# Side-chain swaps in a minibinder against a rhodanese domain

The target was a rhodanese domain-containing protein from Pseudomonadota.

Target sequence: MSVQQITVQDAFELLKQDQNSALVDVRTFEEFNFVGFVNPSEFTNRLVLLPWQLYPEMQENPEFANNLESSLKEIFGNVDKETKLLFMCRTGGRSNEAANFASNCGYKNCYNIISGFEGSLNNHGQRGKIDGWKACGLPWRQK

Starting binder: SAARAELRRRIAELANRYGPEQTADGLREFFRRRHPELLPPGQRELDLSNPKVAEAAAHFVRVILD

Every structure and effect described here came from computer prediction, not from measurement.

## 1. Positions 29 and 44

With E to R at position 29 and R to E at position 44, computed binding went up. Neither original residue had a steady target contact. Binder R29, on helix 2, now hydrogen-bonded to the backbone of target N33, while the binder's loop residue E44 stayed out of contact. The new bond may have helped, but neither swap was tested alone. This variant became the parent sequence.

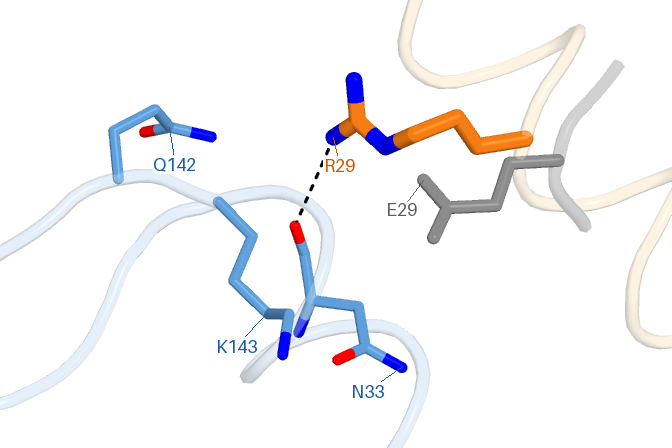
E to R at position 29 near target N33, Q142 and K143, with the old side chain gray, the new one orange and target residues blue. Here and below, any dashes link polar atoms that lie close in one sampled model; the text follows the consensus of the predictions, so the two can differ.

## 2. Positions 33 and 65

Combining R to E at position 33 with L to R at position 65 was predicted to be strongly deleterious. Binder R33 had formed a salt bridge with target E30, whereas E33 only brushed target N33. On helix 3, binder R65 gained a backbone hydrogen bond to target R90. Putting an acid near target E30 plausibly hurt, though either swap could have been responsible. Both were dropped.

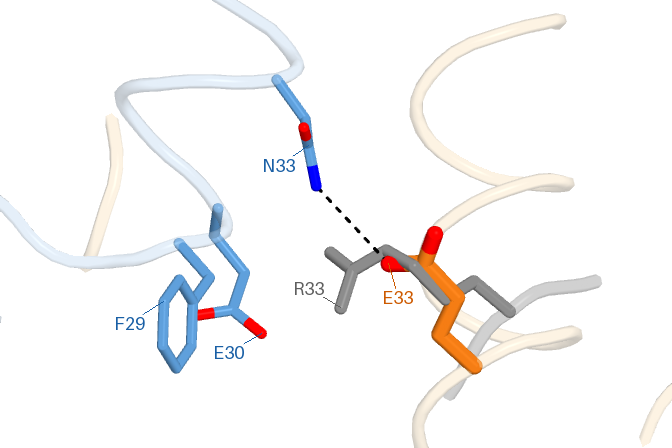
R to E at position 33, with target F29, E30 and N33.

## 3. Position 34

R to N at position 34 sent computed binding sharply down. The binder's asparagine, on helix 2, still packed against target Y55, but offered target E30 only a hydrogen bond in place of arginine's salt bridge. Binder L14 and Q22 also lost contacts with target F34. The charge pair seemed important, and arginine stayed.

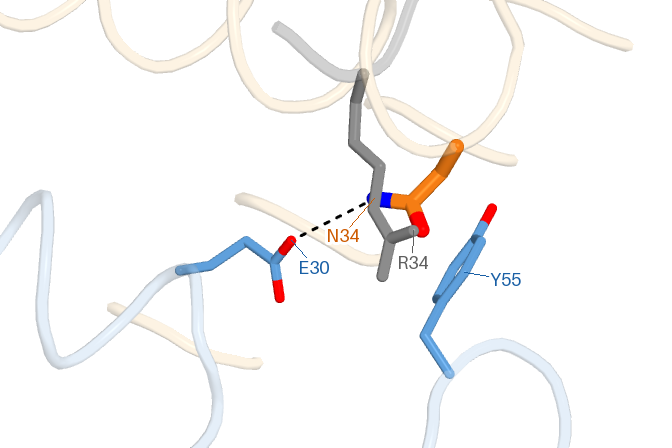
R to N at position 34, beside target E30 and Y55.

## 4. Position 30

F to H at position 30 was predicted to be beneficial. Histidine preserved this helix 2 residue's packing against target E30 and Y55 and added a hydrogen bond to the latter. A compact, polar ring probably suited these neighbors better, even though binder Q22 and R29 each lost a hydrogen bond. The swap joined the parent sequence.

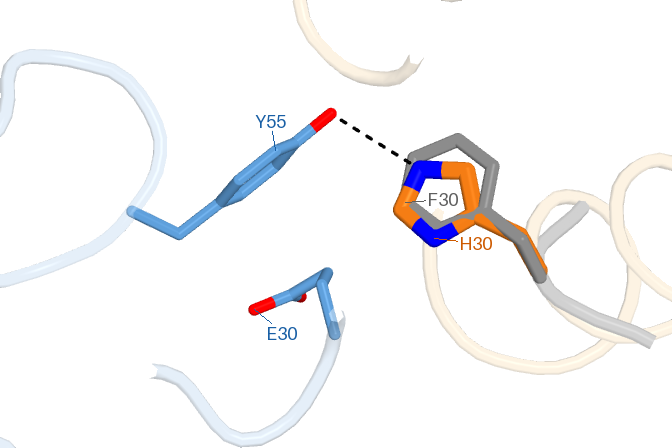
F to H at position 30, beside target E30 and Y55.

## 5. Positions 14 and 65

Computed binding fell steeply with L to M at position 14 and L to W at position 65. Binder L14, on helix 1, had rested against target F34, while L65 had only grazed target R90 and R127. The variant could not be placed reliably on the target, leaving the cause unclear, and it was discarded.

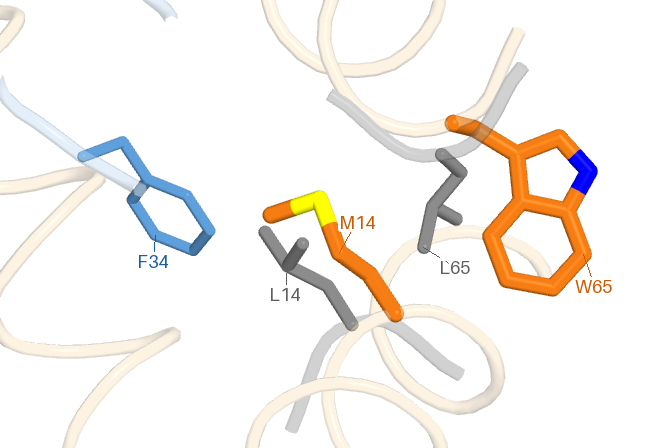
L to M at position 14 and L to W at position 65, with target F34.

## 6. Positions 18 and 34

Y to F at position 18, together with R to Y at position 34, was predicted to be highly deleterious. Binder Y18, on helix 1, had packed against target F34 and V35 and hydrogen-bonded to target E118. No dependable complex emerged, but the swaps removed both a hydroxyl and a positive charge that had paired with target glutamates. Neither was kept.

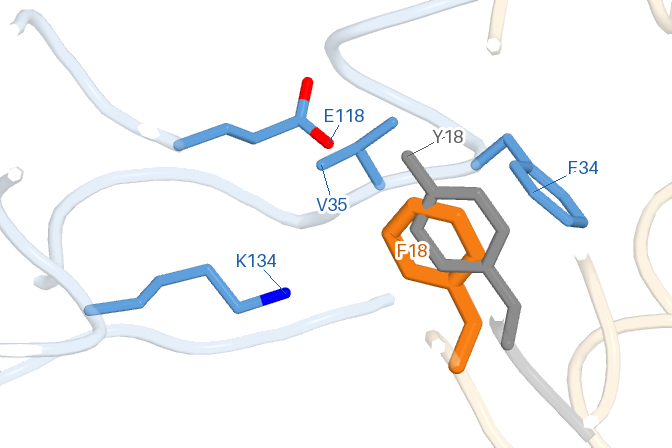
Y to F at position 18, with target F34, V35, E118 and K134.

## 7. Positions 23 and 34

After T to V at position 23 and R to N at position 34, computed binding went far down. Binder position 23, on helix 2, hardly reached target F34 with either side chain. Binder N34 made only glancing contact with target E30, so the missing salt bridge was the likelier cause, as in variant 3. The parent sequence stood.

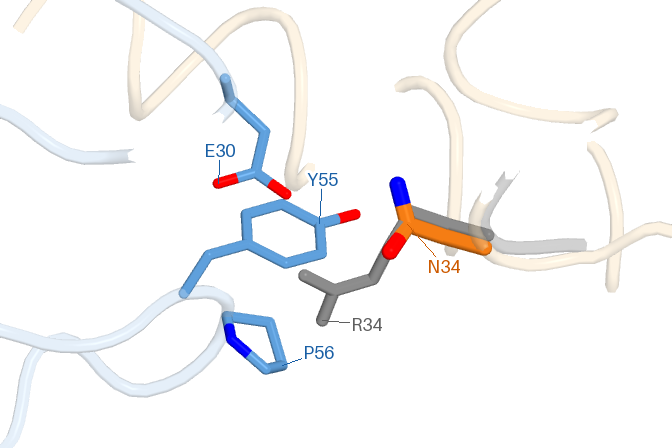
R to N at position 34, with target E30, Y55 and P56.

## 8. Positions 14 and 29

The pair L to E at position 14 and R to T at position 29 was predicted to be very deleterious. Binder R29 had by now only skimmed target N33 and K143, whereas L14 had packed on target F34. A carboxylate against that greasy ring was a plausible culprit, but the binding mode was too uncertain to tell. Both swaps were dropped.

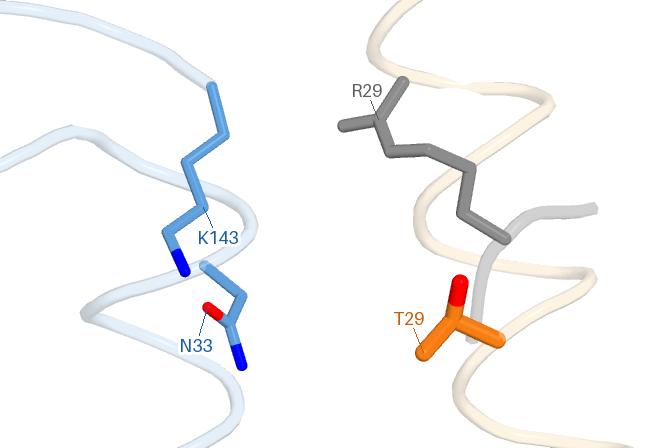
R to T at position 29, near target N33 and K143.

## 9. Positions 23 and 34

T to V at position 23, this time with R to H at position 34, lowered computed binding greatly. Binder V23 now packed against target F34, and binder H34 packed against target Y55 and hydrogen-bonded to target E30. Those contacts apparently could not replace the salt bridge, as histidine is shorter than arginine and usually uncharged. The variant was set aside.

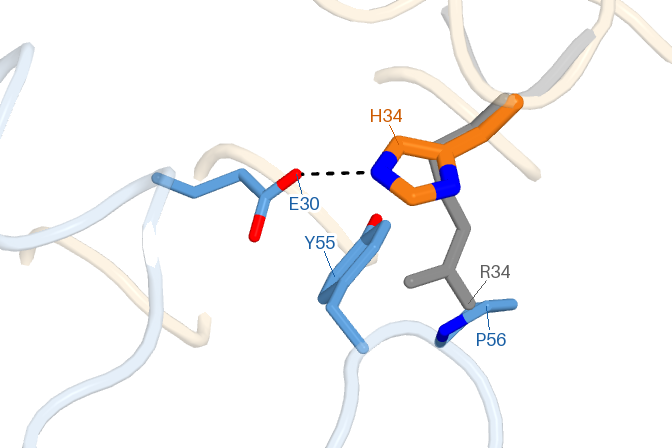
R to H at position 34 with target E30, Y55 and P56, the old binder laid onto the new pose.

## 10. Position 18

Y to M at position 18 drove computed binding far down and left no trustworthy arrangement of the two chains. Methionine is hydrophobic, but lacks the ring that had lain against target F34 and V35 and the hydroxyl that had reached target E118. Either loss could have mattered, and tyrosine was retained.

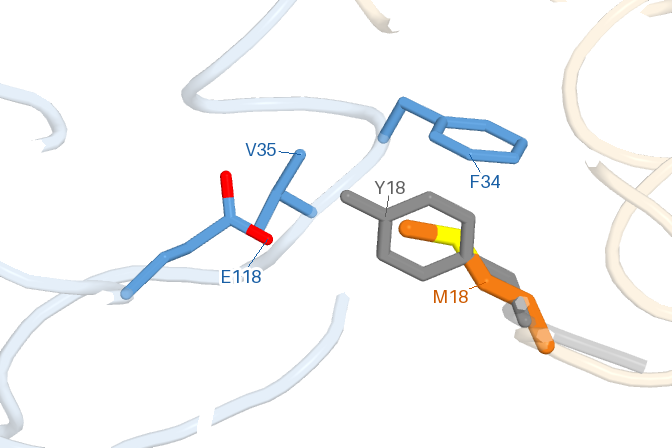
Y to M at position 18 with target F34, V35 and E118, the variant laid onto the earlier design's pose.

## 11. Positions 14 and 18

Making L to V at position 14 and Y to F at position 18 was predicted to be severely deleterious. Both binder residues had packed on target F34. Valine has less reach than leucine, and phenylalanine cannot hydrogen-bond to target E118. With no credible complex, these remained guesses, and neither swap was carried forward.

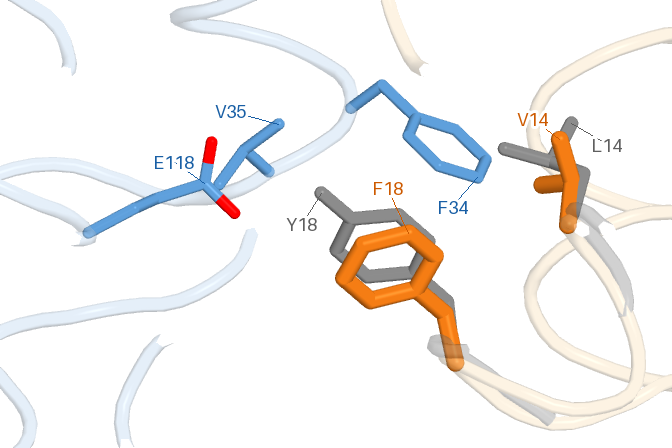
L to V at position 14 and Y to F at position 18 with target F34, V35 and E118, the variant laid onto the earlier design's pose.

## 12. Positions 30 and 33

With H to Y at position 30 and R to K at position 33, computed binding dropped a long way. The swapped residues' contacts did not explain it: binder Y30 kept histidine's packing and hydrogen bond, and K33 brushed target N33 as arginine had. Elsewhere, binder F60 lost a backbone hydrogen bond to target Y55 and binder V63 left target M58, perhaps because the larger ring nudged helix 3. The parent sequence was unchanged.

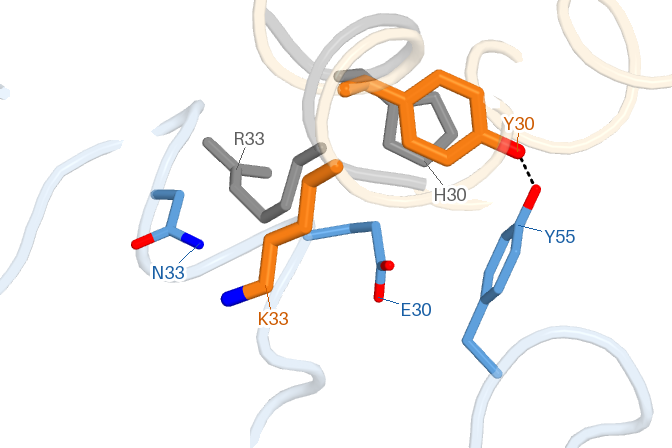
H to Y at position 30 and R to K at position 33, with target E30, N33 and Y55.

## 13. Positions 22 and 56

Q to H at position 22 plus A to F at position 56 raised computed binding. Like glutamine, binder H22 on helix 2 packed against target F34 and hydrogen-bonded to its backbone, but it also packed against and hydrogen-bonded to target Q142. Binder position 56, on helix 3, scarcely met target Y55 before or after. The contacts pointed to histidine, although it was not tested alone. Both swaps entered the parent sequence.

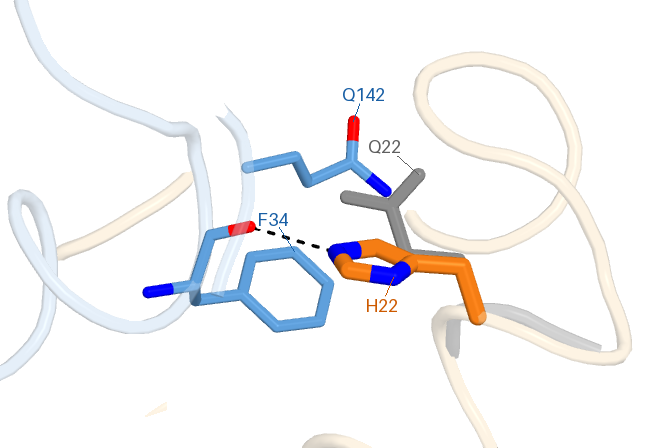
Q to H at position 22, with target F34 and Q142.

## 14. Position 30

H to I at position 30 was predicted to be deleterious. Isoleucine still packed against target E30 but lost both the packing and the hydrogen bond with target Y55, and binder H22 lost its bond to target Q142. A branched, nonpolar side chain seemed a poorer fit here, so histidine remained.

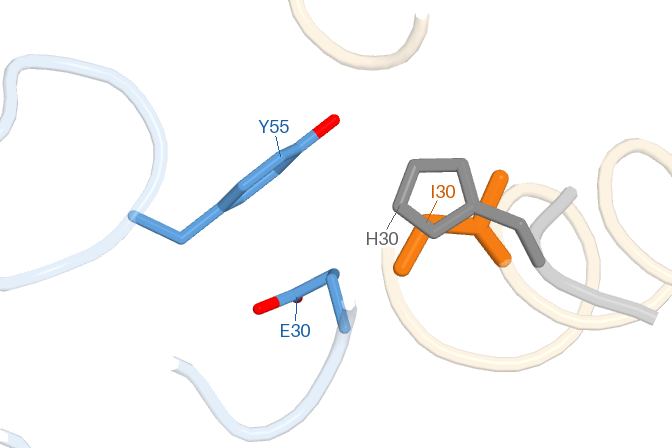
H to I at position 30, with target E30 and Y55.

## 15. Positions 64 and 65

Computed binding went down sharply for I to L at position 64 with L to F at position 65, both on helix 3. Binder L64 kept isoleucine's contacts with target E31, F34 and R90 but lost target V35, while binder F65 gained a backbone hydrogen bond to target R90. Isoleucine's shape may have mattered, though every variant that changed binder L65 also fared badly. Both swaps were rejected.

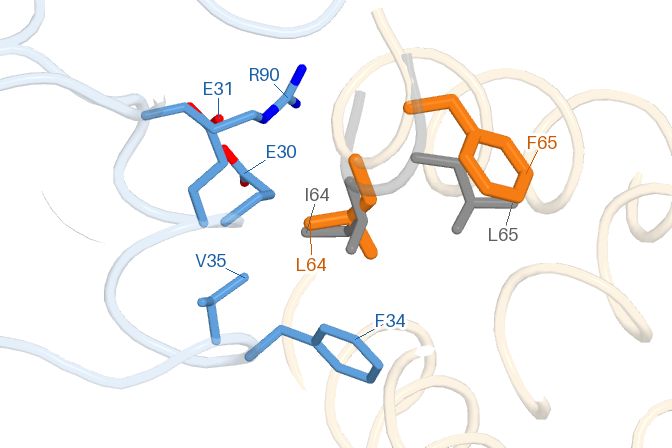
I to L at position 64 and L to F at position 65, with target E30, E31, F34, V35 and R90.

## 16. Position 22

H to N at position 22 brought computed binding down. Asparagine only grazed target F34, giving up histidine's packing and hydrogen bonds with both that residue and target Q142. It was probably too short to span the site, and histidine was kept.

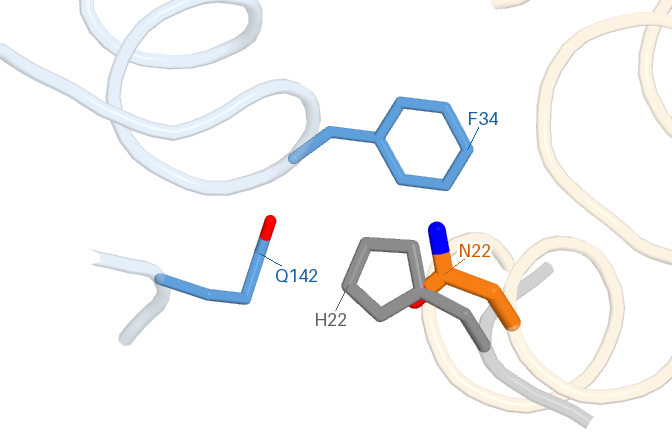
H to N at position 22, with target F34 and Q142.

## 17. Position 56

F to Y at position 56 was predicted to be neutral. Both rings made only marginal contact with target Y55, and the added hydroxyl found no target partner. Phenylalanine stayed in the parent sequence.

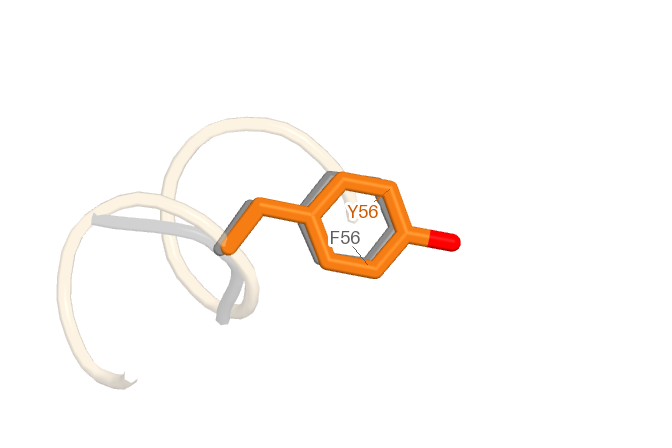
F to Y at position 56, with no target residue close enough to draw.

## 18. Positions 18 and 34

Y to W at position 18 alongside R to Y at position 34 was predicted to be strongly deleterious. Binder W18 packed on target F34 but lost target V35 and the hydrogen bond to target E118. Binder Y34 packed against target E30 and Y55, yet traded the salt bridge for a hydrogen bond. Extra aromatic bulk apparently replaced neither polar pairing, and the variant was dropped.

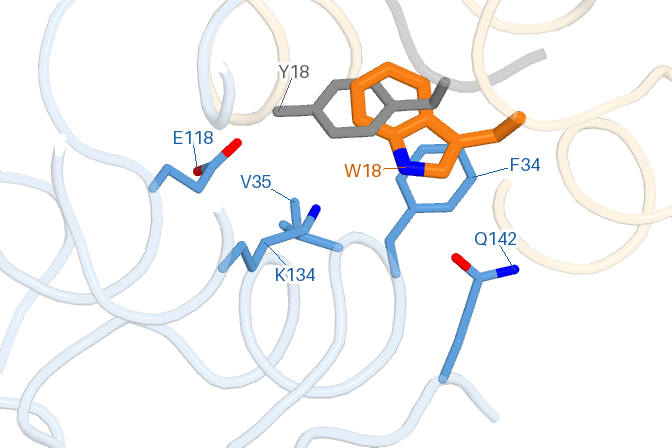
Y to W at position 18, with target F34, V35, E118, K134 and Q142.

## 19. Positions 17 and 22

R to K at position 17 with H to Y at position 22 cut computed binding drastically. Binder R17, on helix 1, had hydrogen-bonded to the backbone of target G125, despite lying near the like-charged target R127. Lysine might have missed that bond, or tyrosine might have crowded target F34, but no reliable complex was obtained. Neither swap was adopted.

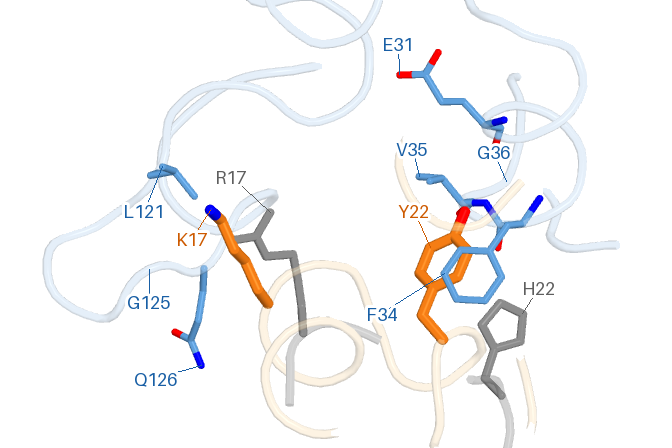
R to K at position 17 and H to Y at position 22 with target E31, F34, V35, G36, L121, G125 and Q126, the variant laid onto the earlier design's pose.

## What this target wants from a binder

The best design was variant 13, which differed from the start by H22, R29, H30, E44 and F56. Its computed binding was far above the starting binder's, and its interface was predicted with confidence.

Final binder: SAARAELRRRIAELANRYGPEHTADGLRRHFRRRHPELLPPGQEELDLSNPKVAEFAAHFVRVILD

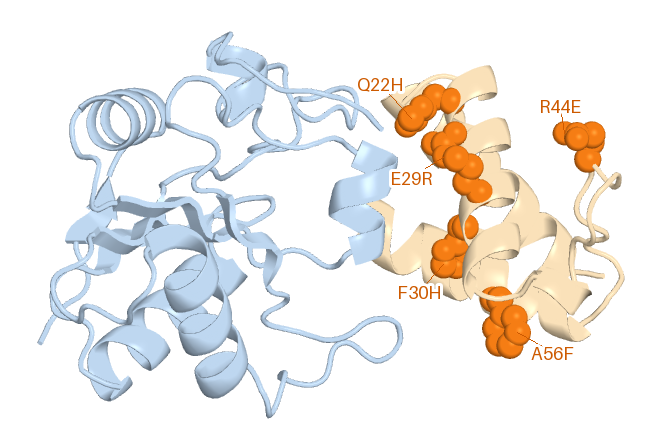
The whole final complex, with the target pale blue, the binder pale orange and side chains that differ from the start as orange spheres.

The predictions favored hydrophobic cover for target F34 from binder L14, Y18, F60 and I64, with Y18 and I64 also reaching target V35. Binder H59 and V63 packed along the target loop bearing Y55, P56 and M58, and the backbones of binder V63, I64 and D66 hydrogen-bonded to target R90.

Around that core, the predictions favored specific polar partners: binder R34 for a salt bridge with target E30, binder Y18 for a hydrogen bond to target E118, and binder R17 against the backbone of target G125. At binder positions 22 and 30 they favored histidine, a small ring that both packed and hydrogen-bonded, with target F34 and Q142 in the first case and target Y55 in the second.

They argued against removing the charge at binder position 34, replacing Y18, shortening H22 or making position 30 aliphatic. Changes to binder L14, R17, R33, I64 and L65 also fared poorly, but only in pairs, so their individual roles remained uncertain. Binder position 56 accepted either phenylalanine or tyrosine.